The target was DNA-directed RNA polymerase II RPB6 from Giardia: MNQKDTSRTASLVVETGKPTGRERPRPADVRRTPPYLTRYEQARVLGARAYQLSMGAATTLTSVEKGGHLDPLVLARRELDNGDIPIIIRRYLPDGTYEDWSVPELQVIN

The starting binder was a nanobody, numbered sequentially along its chain: QVQLVESGGGLVQAEGSLRLSCLVSGDISSLDVAGWYRQAPGKQREFVARIFNGGSTKYADSVRGRFTISKDNSKKTLYLQMGSLQPEDTAVYYCRLLYNTAYWGQGTQVTVSS

All structures and effects described here were computed, and none was confirmed by experiment.

The first design combined N53D and N100G, and the predicted effect was neutral. Position 53 in CDR2 had no stable partner either way. In CDR3, G100 traded the asparagine's hydrogen bond to the target's R8 backbone for a backbone bond to S11, while binder Y99 and T101 lost bonds. The starting nanobody remained the current lead.

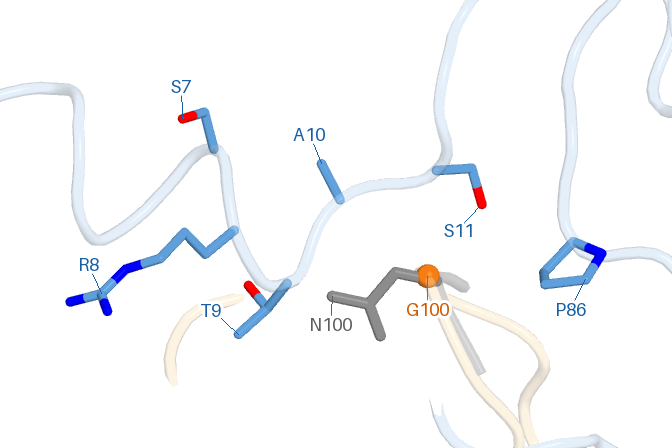
N100G near target R8 to S11, with the old side chain gray, the new one orange and target residues blue. Dashes in these pictures mark polar contacts in a single prediction; the description keeps to bonds found in a majority of the models.

Y99I, in CDR3, made the modelled interaction stronger and became the current lead. Isoleucine gave up the tyrosine's hydrogen bond to the target's T9 backbone but still lay against T9 and A10. Binder V2 now reached T9, and binder D27 formed a salt bridge with R8. The smaller side chain may have let this target segment settle closer.

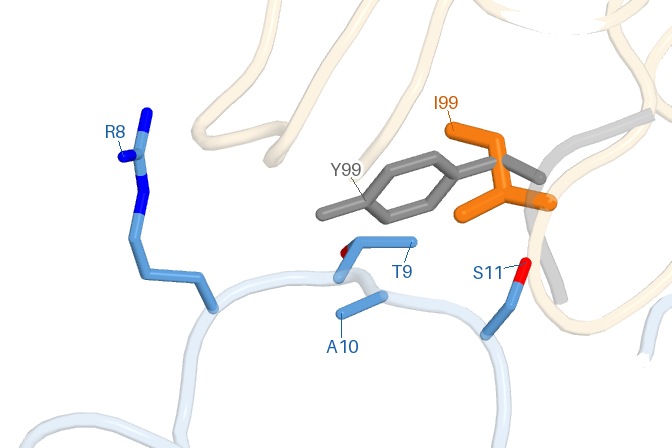
Y99I beside target R8, T9, A10 and S11.

With D27G, R96L and N100F, the predicted effect was strongly negative, and no reliable pose emerged. Binder N100 had been only grazing the target, but D27 and R96 had formed salt bridges with target R8 and D84. Removing those charges was a plausible cause.

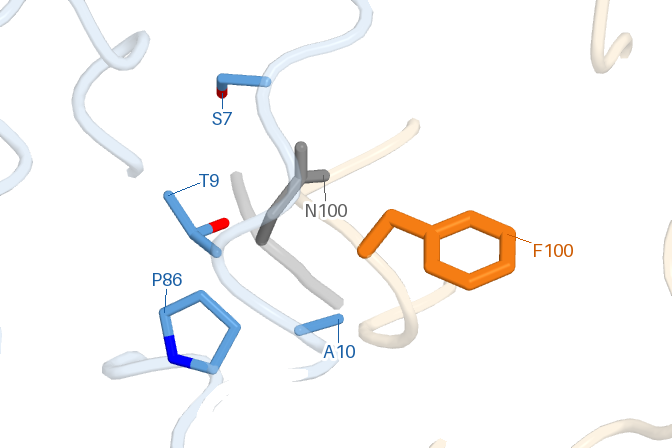
N100F with target S7, T9, A10 and P86.

R50W, F52Q and L98M together left the modelled interaction far weaker, without a trustworthy placement. In CDR2, R50 had bonded to target D84 and the G83 backbone, and F52 had covered P104 and E105; L98 in CDR3 had rested on D84 and P86. No single loss could be blamed.

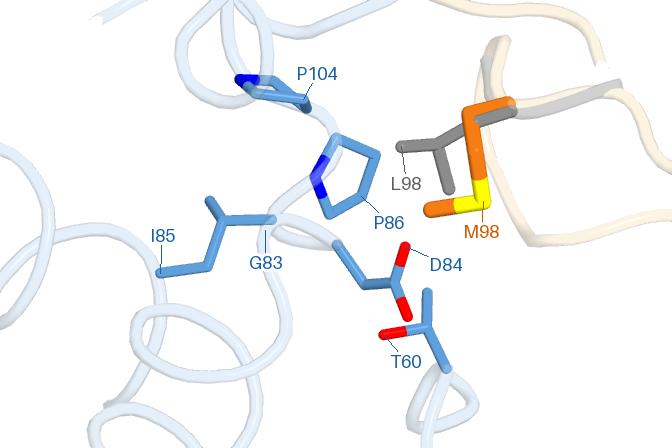
L98M laid onto the earlier design's pose, near target D84 and P86.

Next came N53L with N100G, and the predicted effect was positive. Where asparagine had only brushed target A28, leucine lay against target D100 and W101, a sensible place for a nonpolar side chain. Binder G100 took over the backbone bond to S11 from I99, and binder D32 and S56 gained hydrogen bonds to S11 and E105. The earlier neutral result with N100G hinted that leucine mattered, though the background differed. Both substitutions entered the current lead.

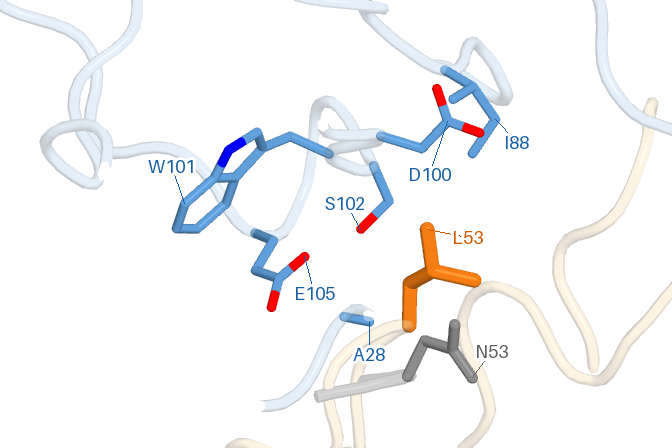
N53L near target I88, D100 and W101.

The modelled interaction weakened sharply with R96Y, L98N and T101M, all in CDR3. Y96 kept only a hydrogen bond to target D84 in place of the salt bridge. N98 bonded to the D84 backbone and still touched P86, but lost the leucine's packing against T60 and D84; position 101 stayed marginal. Neutral polar groups seemed poor replacements for charge pairing and nonpolar contact.

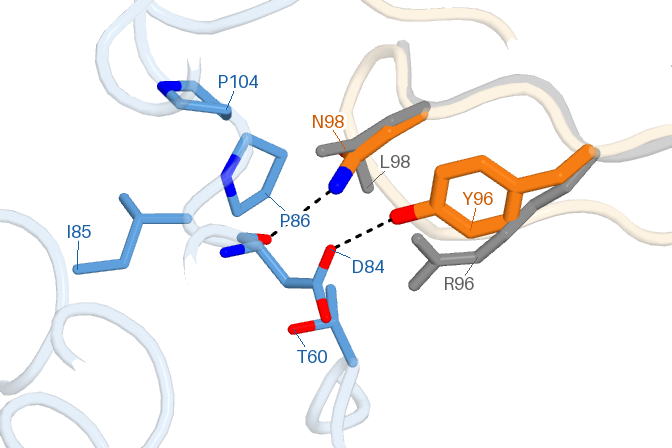
L98N and R96Y around target T60, D84 and P86.

S29G, R96N and Y103N had a large negative predicted effect, leaving the pose uncertain. Binder S29 and Y103 had contacted target T9, and S29 also A10. Once again R96 could no longer pair with D84, a suggestive pattern, although it was never substituted alone.

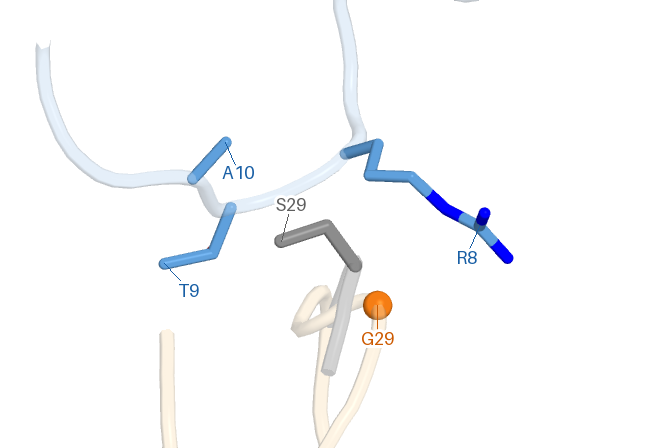
S29G laid onto the earlier design's pose, beside target R8, T9 and A10.

D27N, S30R and D32E, all in CDR1, strengthened the modelled interaction and were carried into the current lead. N27 gave up the salt bridge to target R8 but kept its packing there and its backbone bond to T9. R30 gained a salt bridge with target D100 where serine had no steady partner, despite the like charge of R90 nearby. The longer E32 bonded to both the side chain and backbone of target S11 and lay against I88. Added reach at 30 and 32 probably outweighed the lost charge pair.

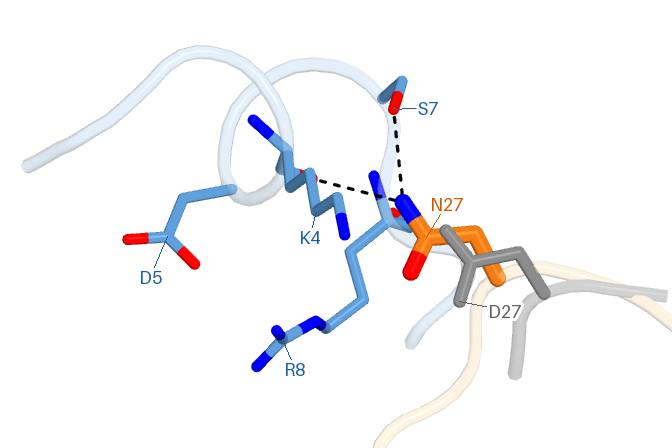
D27N near target K4, D5, S7 and R8.

For G100D alone, the predicted effect was negative. The aspartate leaned on target T9, the backbone bond to S11 passed back to binder I99, and binder L53 lost contact with I88. Having no side chain may have helped this CDR3 turn approach S11.

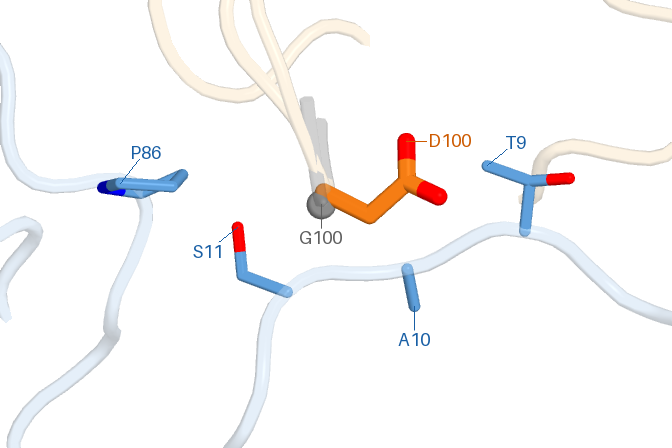
G100D beside target T9, A10, S11 and P86.

N27S left the modelled interaction essentially unchanged and was not kept. Serine preserved the packing on target R8 and the backbone bond to T9, although binder I28 and S29 lost contacts with that segment.

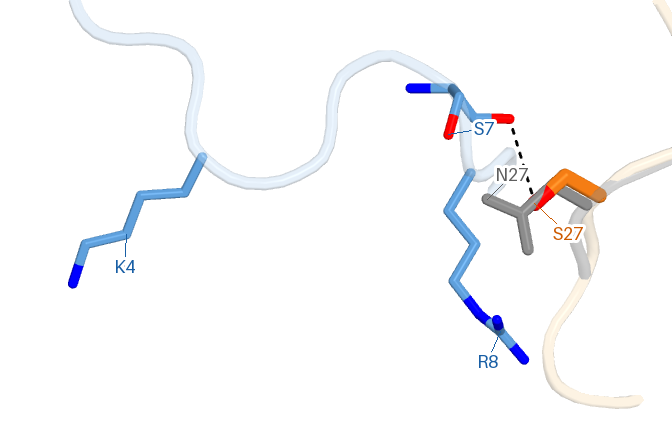
N27S with target K4, S7 and R8.

Reverting through R30S and I99Y made the modelled interaction weaker. S30 lost the salt bridge to target D100. Y99 still covered target T9 and A10, but binder V2, N27 and I28 lost their contacts with T9, consistent with the earlier preference for isoleucine.

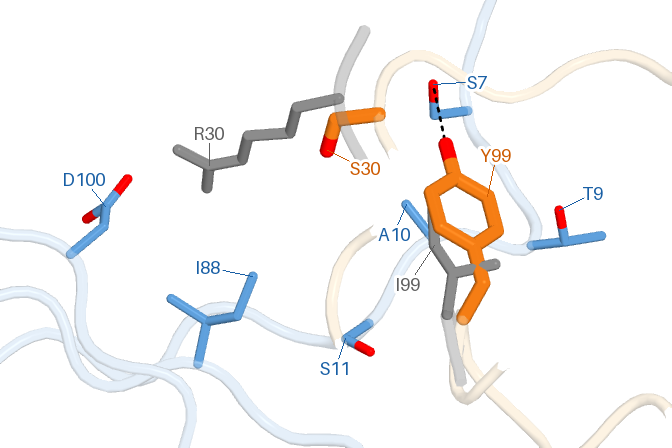
I99Y and R30S with target T9, A10, I88 and D100.

The predicted effect of N27H was negligible, so the current lead stood. Histidine likewise lay against target R8 and kept the bond to T9, which ran between backbones and so needed no particular side chain.

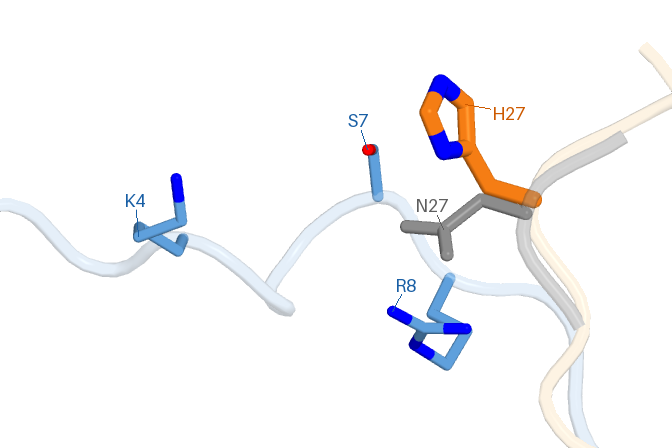
N27H with target K4, S7 and R8.

N27R, S29Y and L98I gave a much weaker modelled interaction. The binder shifted: R27 lost its hold on target R8 and T9, Y29 moved from R8 to target D29, and I98 left D84 and P86 for P104 and E105. Repulsion between R27 and R8 may have contributed, as may the altered shapes at 29 and 98.

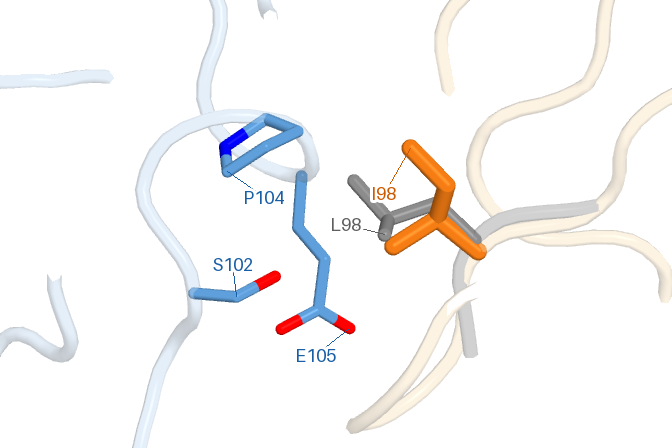
L98I near target S102, P104 and E105, with the old binder laid onto the new pose.

In CDR2, L53I, G54H and S56W had a negative predicted effect. I53 kept target I88 but lost D100 and W101. H54 exchanged the glycine's backbone bond to target E105 for contacts with A28, R31 and the D100 backbone, while W56 reached P35 and W101. The new contacts apparently did not repay those lost.

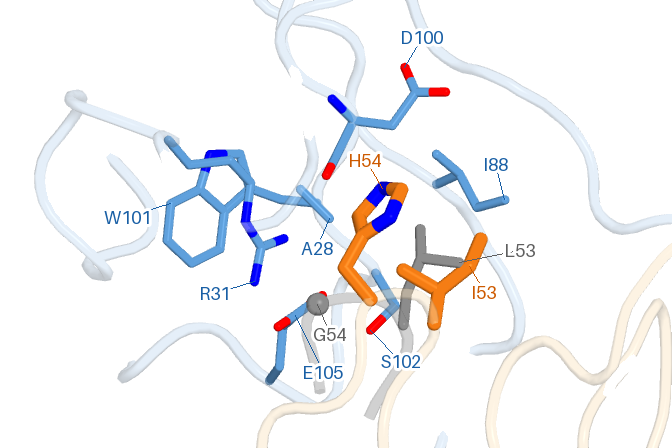
L53I and G54H among target A28, R31, I88, D100, W101 and E105.

F52W by itself weakened the modelled interaction drastically, and no dependable pose was found. Phenylalanine had fitted against target P104 and E105. Aromatic rings often stack well on proline, but the larger indole presumably could not fit.

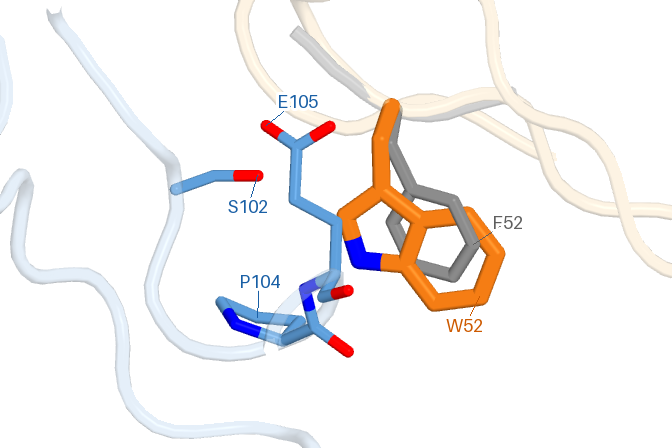
F52W laid onto the earlier design's pose, beside target S102, P104 and E105.

E32D, L53N and G100N restored the starting residues, with a strongly negative predicted effect. The shorter D32 lost its bonds to target S11, N53 lost the packing on target I88, D100 and W101, and binder N100 touched T9 instead of bonding to S11. Their individual costs could not be separated.

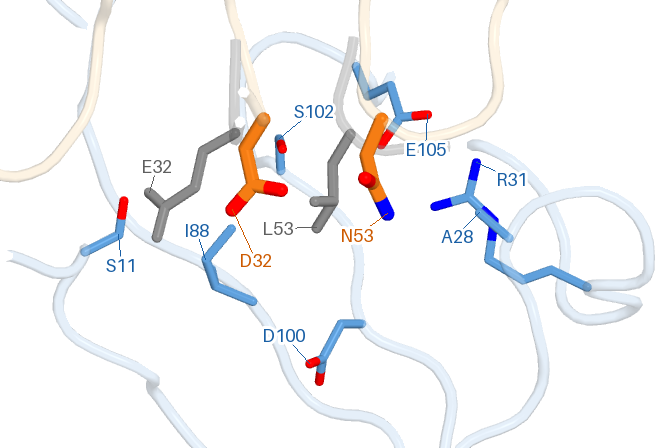
L53N and E32D with target S11, A28, I88, D100 and E105.

The modelled interaction also became far weaker with N27H, E32D and F52S. H27 kept its contacts and had been neutral alone, which pointed to the other substitutions. D32 still bonded to target S11 but no longer to its backbone, S52 lost P104, and binder R50 lost its bond to G83.

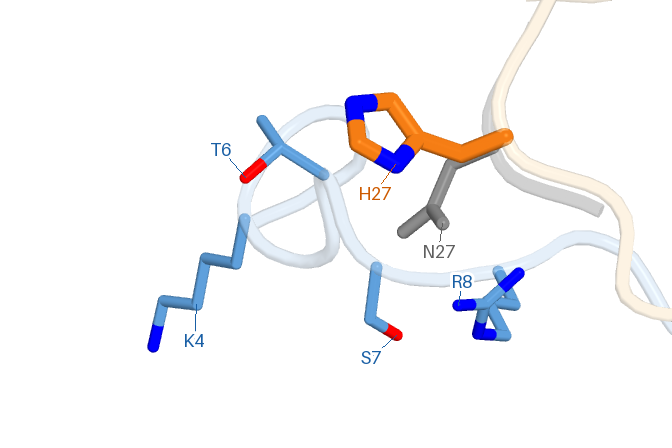
N27H with target K4, T6, S7 and R8.

For L53F, the predicted effect was negative. The ring kept target D100 and W101 and added S102, but lost I88, and binder G54 lost its backbone bond to E105. Despite new hydrogen bonds from binder S29 and S56, leucine seemed the better shape for this patch.

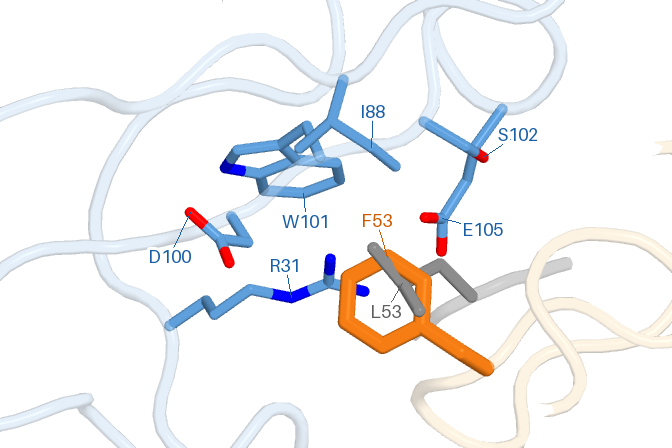
L53F near target I88, D100, W101 and S102.

L53I with G100F made the modelled interaction much weaker. I53 again kept target I88 and lost D100 and W101, though it gained a backbone bond to S102. F100 abandoned target S11 for R49 and A57, suggesting that its bulk redirected CDR3.

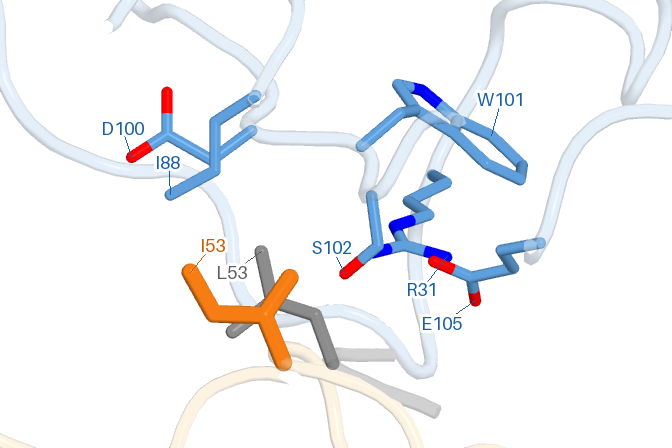
L53I near target I88, D100, W101 and S102.

The best design overall carried D27N, S30R, D32E, N53L, Y99I and N100G, with a confidently placed interface and a far stronger modelled interaction than the start: QVQLVESGGGLVQAEGSLRLSCLVSGNISRLEVAGWYRQAPGKQREFVARIFLGGSTKYADSVRGRFTISKDNSKKTLYLQMGSLQPEDTAVYYCRLLIGTAYWGQGTQVTVSS

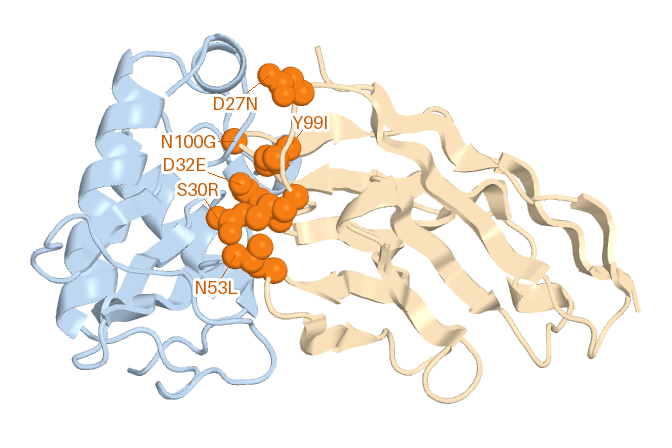
The whole final complex, with the target pale blue, the binder pale orange and side chains differing from the start as orange spheres.

The predictions favored a binder that held the target's R8 to S11 segment with a compact hydrophobic I99, a glycine at 100 and a glutamate at 32 long enough to reach the S11 backbone. Binder position 27 worked through its backbone and accepted asparagine, serine or histidine. Elsewhere they favored arginines at binder positions 50 and 96 facing target D84, and at 30 facing target D100, though these were only changed alongside other substitutions.

Nonpolar contacts appeared to depend on shape: binder F52 on target P104, L53 across I88, D100 and W101, and L98 against D84 and P86. The predictions argued against larger rings at 52 or 53, aspartate at 100, tyrosine at 99 and, less directly, bulk at 100 or any loss of the arginines paired with target D84.